Para-aminobenzoate synthase component II, here from Alphaproteobacteria, supplies nitrogen from glutamine for making a folate precursor. The site approached by a nanobody combined strands, largely nonpolar loops and helices bearing both greasy and charged side chains. All structures and outcomes here were computed, not measured.

Target sequence: MFILIDNYDSFTWNLWHFLSDLGARVEIIRNDAATADDIITRAPQGIIVSPGPGTPDDAGITIDLIRAAKGKIPLLGVCLGHQALAVAFGASIMRVDPPVHGKLSMVKRTYSNAVVTDIFANCPEDFPVTRYHSLVVDEATLPDELTVTARTAAGAIMGLSHCQAELHGVQFHPESIASVAGYRILGNFLKICGHDLPDEDTLAALETQILRLDQRFPDQMHA

Starting nanobody: QVQLVESGGGLVQAGGSLRLSCAASGFTEFLNGLAWYRQAPGKEREWVAAIIPIFGSTRYADSVKGRFTISRDNAKNTVYLQMNSLKPEDTAVYYCNVKAIFLDGKLVTYWGQGTQVTVSA

This is the structural model for those sequences.
Amino acid sequence: MFILIDNYDSFTWNLWHFLSDLGARVEIIRNDAATADDIITRAPQGIIVSPGPGTPDDAGITIDLIRAAKGKIPLLGVCLGHQALAVAFGASIMRVDPPVHGKLSMVKRTYSNAVVTDIFANCPEDFPVTRYHSLVVDEATLPDELTVTARTAAGAIMGLSHCQAELHGVQFHPESIASVAGYRILGNFLKICGHDLPDEDTLAALETQILRLDQRFPDQMHA
Amino acid sequence: QVQLVESGGGLVQAGGSLRLSCAASGFTEFLNGLAWYRQAPGKEREWVAAIIPIFGSTRYADSVKGRFTISRDNAKNTVYLQMNSLKPEDTAVYYCNVKAIFLDGKLVTYWGQGTQVTVSA
Repeated sequence: MFILIDNYDSFTWNLWHFLSDLGARVEIIRNDAATADDIITRAPQGIIVSPGPGTPDDAGITIDLIRAAKGKIPLLGVCLGHQALAVAFGASIMRVDPPVHGKLSMVKRTYSNAVVTDIFANCPEDFPVTRYHSLVVDEATLPDELTVTARTAAGAIMGLSHCQAELHGVQFHPESIASVAGYRILGNFLKICGHDLPDEDTLAALETQILRLDQRFPDQMHA
Repeated sequence: QVQLVESGGGLVQAGGSLRLSCAASGFTEFLNGLAWYRQAPGKEREWVAAIIPIFGSTRYADSVKGRFTISRDNAKNTVYLQMNSLKPEDTAVYYCNVKAIFLDGKLVTYWGQGTQVTVSA
């Protein structure tokens, strides 16, 4: 059983659906509907923190939960959740000008021996992702505990992991159809949580279906 | 500007083989997926095979599994369909289908004009 913390995000159901397609049983809890201690006491297999509006300081229990989960429960932060991971360990957030509105970017994995597990395992070295954000982590403030796991070509941080705990973040949206490696990244996180990995045939089916490559009624025939 | 050109169709006896090609040109976008579809006379267009280039993963319709192989030439931006052990039921117009994602995140579908495959008894 997994918990998805909803930061009042318009796309939380997409993230839920991707996780459910991977065989996870997911309960959605809003960031103001429980305490961090309540969530930890439930002892979920893992915690996913959704995107959302505003700053990490405005995201209810999210920062407190990230701190409480360290060394206890694996956690993945998406977009706002990624930023909250950085803030939980002392980093600052800065504005991107102009803000990123639905931009497709190529992301490169960055290797580090300082991370416990690689959430980009079996992903290509470079892969496309969807970005929707006006805020980024200020790299100059990044604490030693957090390691950069992915970047754009321009050097913008797209992934973070804690060096001693299963706390991971991605600035991009793995739940977007344009983020082609989304199922693999989410699946890698579920494996970290002790969930059975989907086999290659299941992953291929999900990836084919989300891209509408195997439709019974192809788009042109229905238009 | 964007073009998909199928080739390799023709007339073949049952048990024979054909190799279809789909050359993709004019794309500036990332190509996220390629597929083959077919349409027999009087029937709806049906999916045959798909490949996701970034992973190299392939999928096949049950009716062609073990007989057809989809592949891609990285250097030529071309997708192939190797069709072996052909049956009269495989007679159809075969269409190349490409899914591309634009910089604004939209998924766009392109179709080729099709190539006729006829399998005689």

Mutated residues always belong to the binder, and the residues they touch to the target. CDR1, CDR2 and CDR3 are the binder's recognition loops, and numbering is sequential along each chain.

The first trial combined Gly33→Val, Phe55→Trp and Ile101→Leu. Gly33 in CDR1 had grazed Leu213, Phe55 in CDR2 had nestled among Pro124, Val180, Ala181, Arg184 and Glu207, and Ile101 in CDR3 had met Leu104 and Ala178. The variant was expected to bind far less tightly. No reliable pose emerged, leaving crowding as only a possible cause.

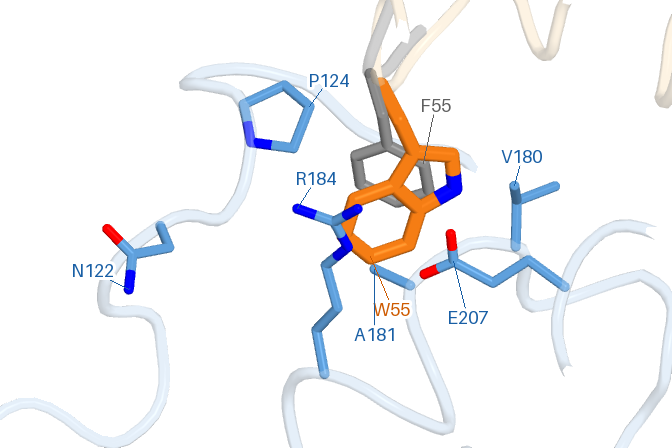
Phe55→Trp, overlaid on the earlier pose near target Pro124, Val180 and Arg184, with the old side chain gray, the new orange and target residues blue. These views use one predicted model apiece and draw its polar contacts as dashes; the text follows the consensus of the predictions, so the two can differ.

The second trial made Phe55→Gln, Arg59→Ile and Ile101→Leu. Arg59 in CDR2 had lain along helical Ala204, Ala205 and Thr208 and formed a salt bridge with Asp214. Predicted affinity fell sharply. The binder could not be placed confidently, perhaps because it gave up both a nonpolar ring and a charge pair.

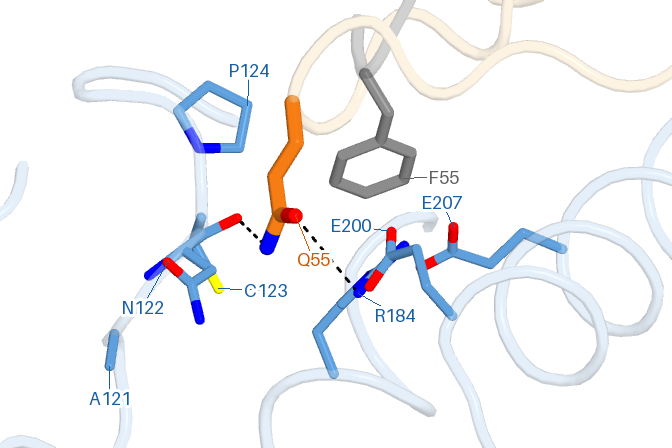
Phe55→Gln near target Pro124, Arg184 and Glu207.

Next came Ile54→Phe in CDR2 with Phe102→Leu and Gly105→Lys in CDR3. Ile54 had touched Pro124, Phe127, Pro128 and Val180, while the other two scarcely reached the target. Computed affinity decreased. Lys105 reached target Gly102 and Thr130, but Phe54 lost Phe127, possibly a poor exchange.

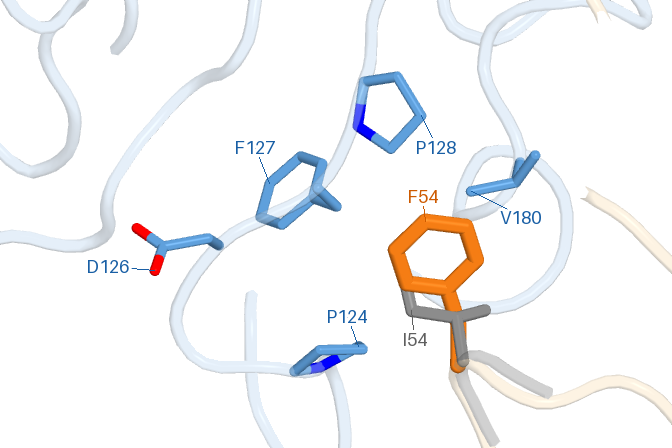
Ile54→Phe near target Pro124, Phe127 and Pro128.

The fourth trial paired Gly33→Trp, beside target Leu213, with Leu103→Trp, where the binder's backbone hydrogen-bonded to that of Leu104. Modelled binding deteriorated greatly. Without a dependable pose, neither tryptophan could be singled out.

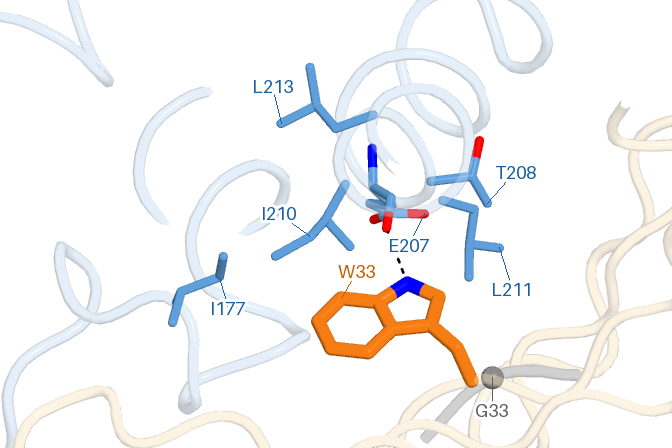
Gly33→Trp near target Ile177, Leu211 and Leu213.

Phe30→Val, Asn32→Ile and Lys99→Gln followed. In CDR1, Phe30 had touched Pro128, and Asn32 had touched Val180 and Leu211; Lys99 in CDR3 had bonded to Asp219 and the Arg212 backbone. The predicted effect was essentially nil. Val30 met Leu104, Ile32 kept the same partners, and Gln99 hydrogen-bonded to the Leu211 and Arg212 backbones, perhaps offsetting the lost salt bridge. The starting sequence remained the working design.

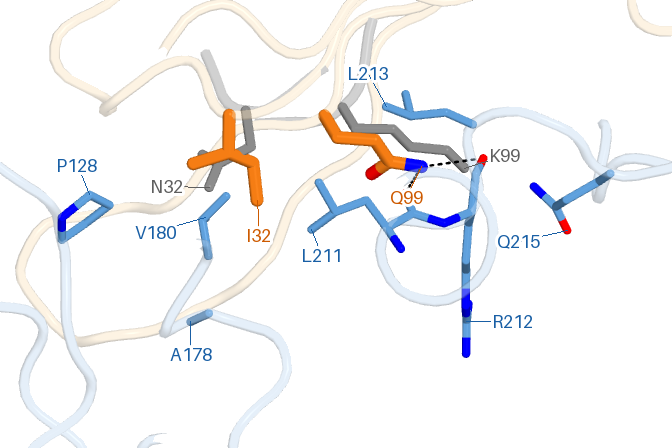
Lys99→Gln and Asn32→Ile near target Val180, Leu211 and Arg212.

The sixth trial introduced Phe55→Met, Ser57→Thr and Gly105→Leu. Beside the Phe55 pocket, Ser57 had brushed Arg184, Ala204 and Glu207, while Gly105 had skimmed target Gly102 and Ala178. Predicted binding improved greatly, and this became the working design. Met55 kept all the ring's partners except Glu207, which now hydrogen-bonded to Thr57. Leu105 covered target Gly102, Leu104, Thr130 and Tyr132. A flexible pocket residue, a new polar bond and added burial probably shared the credit.

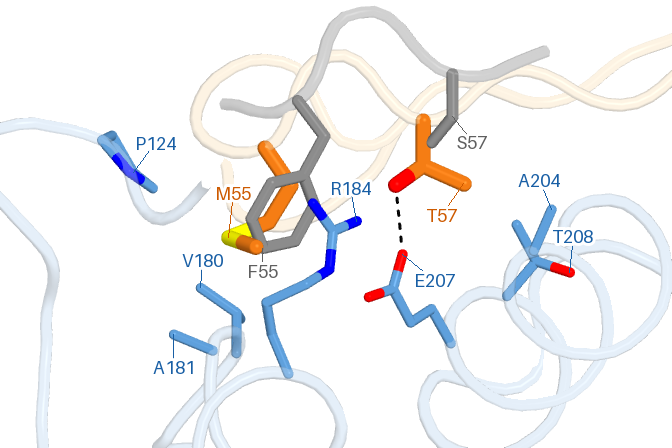
Phe55→Met and Ser57→Thr near target Val180, Arg184, Ala204 and Glu207.

On that background came Leu34→Gln, Ile54→Trp and Leu103→Met. Ile54 had rested on Pro124, Phe127 and Pro128, whereas both leucines made only glancing contact. The binder was expected to bind about as tightly, and the mutations were not kept. Trp54 lay against Met106, Pro128 and Val180, and Met103 against Leu104, apparently trading one set of nonpolar contacts for another.

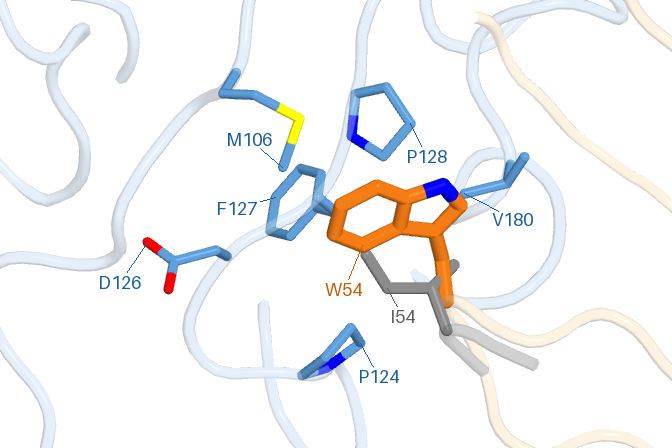
Ile54→Trp near target Met106, Pro128 and Val180.

The eighth trial made Ile52→Leu and Asp104→Glu. Ile52 in CDR2 had pressed against helical Glu207, Thr208 and Leu211, while Asp104 grazed target Gly102. Predicted affinity dropped steeply. Leu52 lost Leu211, and the binder's Ala50, Met55 and Thr57 each lost a contact. Despite gains elsewhere, this suggested that isoleucine's branching helped seat CDR2.

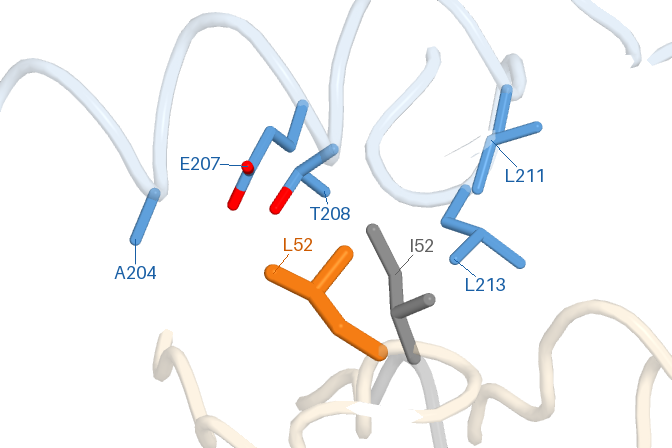
Ile52→Leu near target Glu207, Thr208 and Leu211.

Met55→Tyr and Leu107→Val then altered the pocket residue and a CDR3 contact with Ile177. Computed affinity decreased greatly. Tyr55 added hydrogen bonds to the Val180 and Ala181 backbones, while Val107 nearly lost Ile177. Burying a hydroxyl may have cost more than it returned, but the contacts did not clearly explain the result.

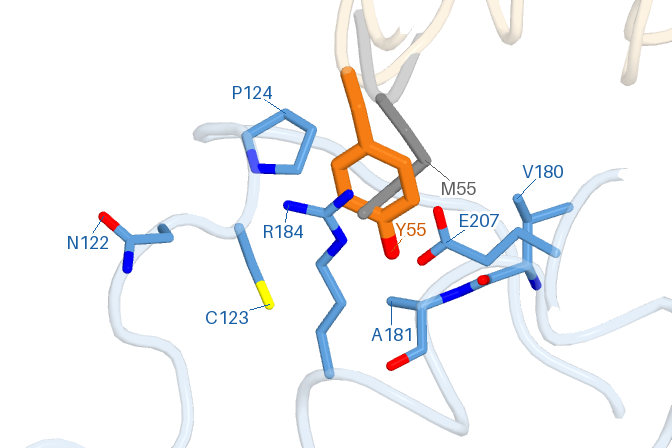
Met55→Tyr near target Val180, Ala181 and Arg184.

The tenth trial tested Phe30→Ile and Leu34→Val. Phe30 had covered Leu104, Met106 and Pro128, and Leu34 had skimmed Leu213. Modelled binding held steady, and the working design stayed. Ile30 merely brushed Leu104, implying that the ring's contacts were dispensable.

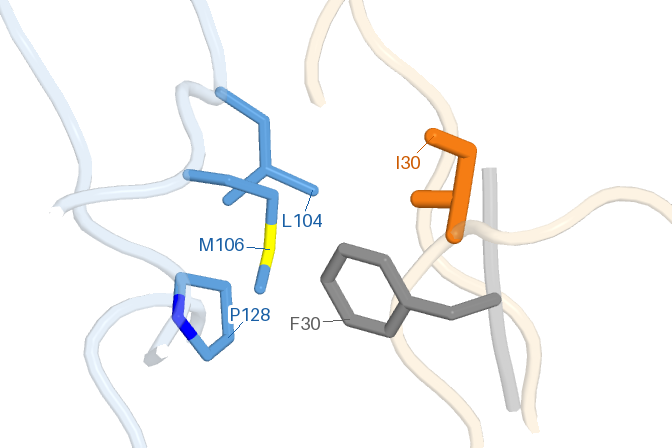
Phe30→Ile near target Leu104, Met106 and Pro128.

Ala35→Lys, Leu103→Pro and Asp104→Asn came next. Ala35 in CDR1 had sat against Leu213, and the other two had lightly touched the strand carrying target Gly102. The predicted effect was a large loss of binding. No trustworthy pose remained; lysine may have lacked room, or proline may have disturbed the CDR3 backbone.

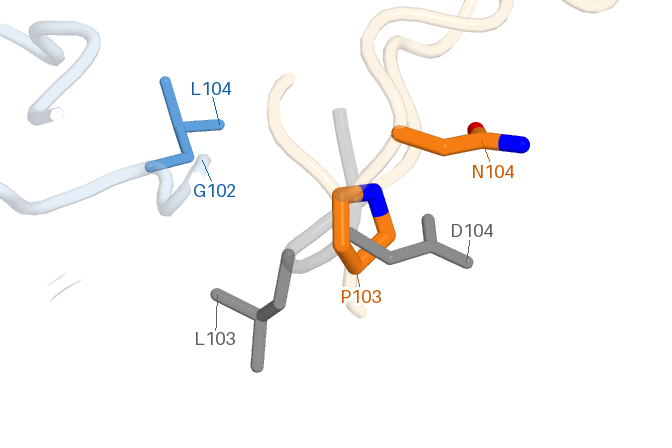
Leu103→Pro and Asp104→Asn, overlaid on the earlier pose near target Gly102 and Leu104.

The twelfth trial paired Gly33→Trp with Phe102→Gly, replacing residues that had only grazed Leu213 and Leu104, respectively. Predicted binding improved, and both were carried forward. In a shifted pose, Trp33 spanned Ile177, Val180, Thr208, Ile210 and Leu211 and hydrogen-bonded to the Glu207 backbone. The binder's Leu31 gained contacts, though its Tyr37 lost earlier hydrogen bonds. The indole plausibly filled a greasy hollow between loop and helix. Given the fourth trial, any benefit apparently depended on the surrounding sequence.

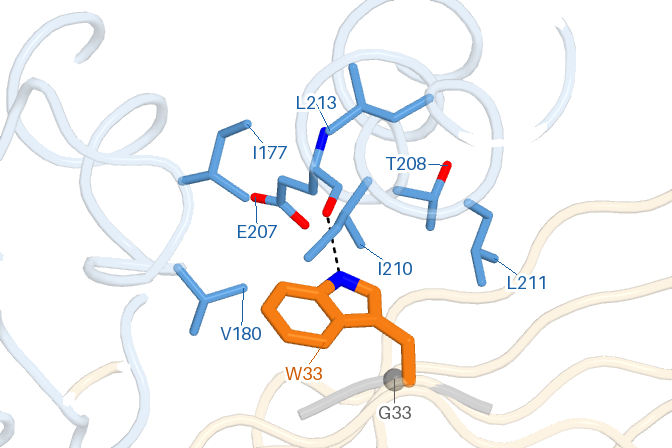
Gly33→Trp near target Ile177, Val180, Glu207 and Ile210.

Arg59→His and Leu107→Ile followed. Arg59 had by then rested on Ala204 and Ala205, and Leu107 on Ile210. The variant was expected to bind more tightly and became the working design. His59 kept both alanines and hydrogen-bonded to Asp201, while Ile107 hardly reached Ile210. The compact polar ring probably suited the helix, although its effect was not isolated.

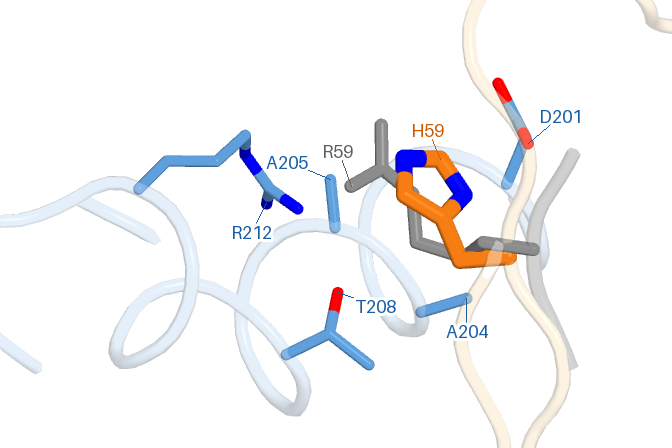
Arg59→His near target Asp201, Ala204 and Ala205.

The fourteenth trial combined Met55→Trp, Lys99→Arg and Gly102→Ala. Met55 had filled its pocket, Lys99 had lain against Ile210 and Leu211, and the binder's Gly102 had skimmed Leu104. Predicted affinity fell sharply. No convincing pose emerged, as in the earlier trial containing Trp55, hinting that the pocket could not take an indole.

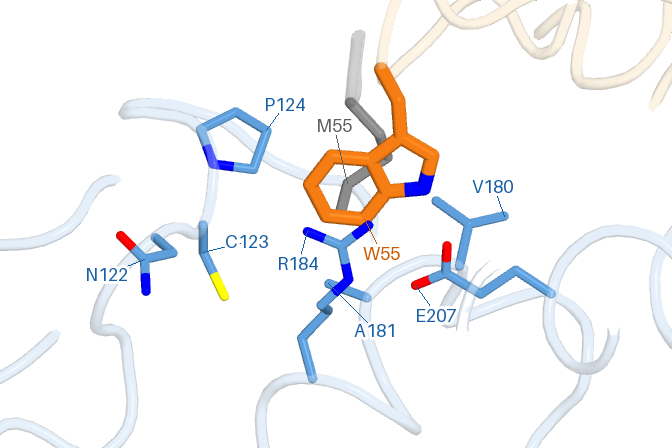
Met55→Trp near target Pro124, Val180 and Arg184.

Trp33→Asn and Ile107→Val replaced the ring spanning loop and helix and a faint contact with Ile210. Computed affinity decreased. Asn33 retained only Leu211, Val107 had no steady partner, and the binder's Leu31 lost contacts. Asparagine was probably too small and polar for the hollow.

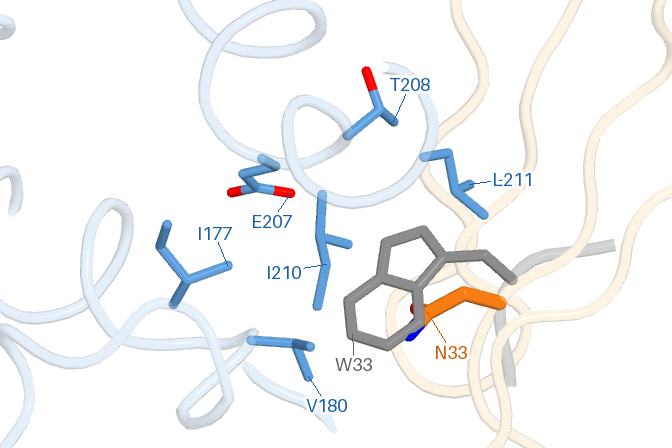
Trp33→Asn near target Ile177, Val180 and Leu211.

The sixteenth trial made His59→Phe and Lys99→Leu, replacing the partner of Asp201 and the chain lying against Ile210 and Leu211. Modelled binding deteriorated greatly. The pose was uncertain, but both positions may have needed polar groups.

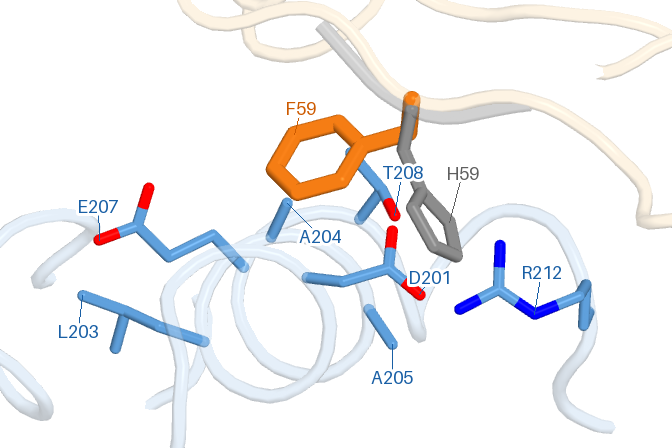
His59→Phe, overlaid on the earlier pose near target Asp201, Ala204 and Ala205.

The seventeenth trial joined Gly102→Ala, beside target Leu104, to Leu105→Asp. Leu105 had covered target Gly102, Lys103, Leu104 and Thr130. Predicted binding was greatly reduced. The pose shifted, and Asp105 hydrogen-bonded to Ser176 and the Ile177 and Ala178 backbones. These bonds evidently did not repay the loss of packing on the strands.

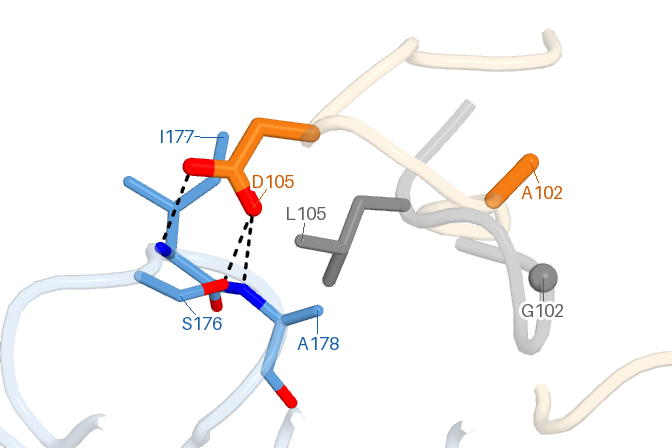
Leu105→Asp and Gly102→Ala near target Ser176, Ile177 and Ala178, with the old binder overlaid on the new pose.

The best design was therefore that of the thirteenth trial, predicted to bind far better than the start through a confidently modelled interface. It carried Gly33→Trp, Phe55→Met, Ser57→Thr, Arg59→His, Phe102→Gly, Gly105→Leu and Leu107→Ile.

Final nanobody: QVQLVESGGGLVQAGGSLRLSCAASGFTEFLNWLAWYRQAPGKEREWVAAIIPIMGTTHYADSVKGRFTISRDNAKNTVYLQMNSLKPEDTAVYYCNVKAIGLDLKIVTYWGQGTQVTVSA

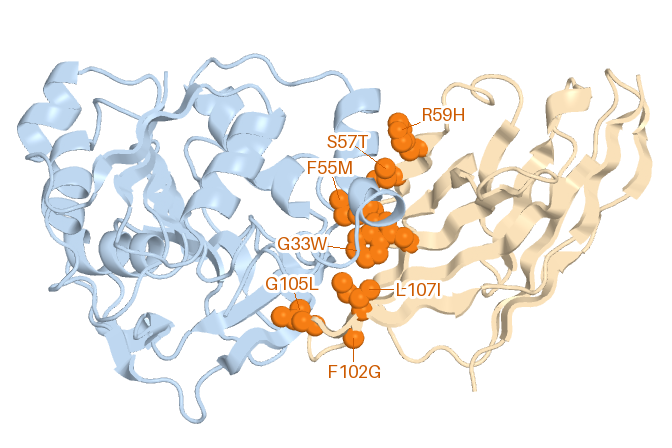
The final complex, with the target pale blue, the binder pale orange and side chains differing from the start as orange spheres.

The predictions favored a binder with fitted nonpolar anchors: Trp33, introduced alongside glycine at 102, between the target's loop and helix; Ile52 against that helix; flexible Met55 in the pocket by target Val180; and Leu105 across the strands, near the backbone pairing of binder Leu103. Around these they favored hydrogen-bonding side chains, with Thr57 facing target Arg184 and Glu207 and His59 facing target Asp201. Binder positions 30 and 34 were tolerant. Because mutations always came in groups, the warnings remained inferences, but the predictions argued against tryptophan, tyrosine or glutamine at 55, leucine at 52, a charge at 105, and purely nonpolar side chains at 59 or 99.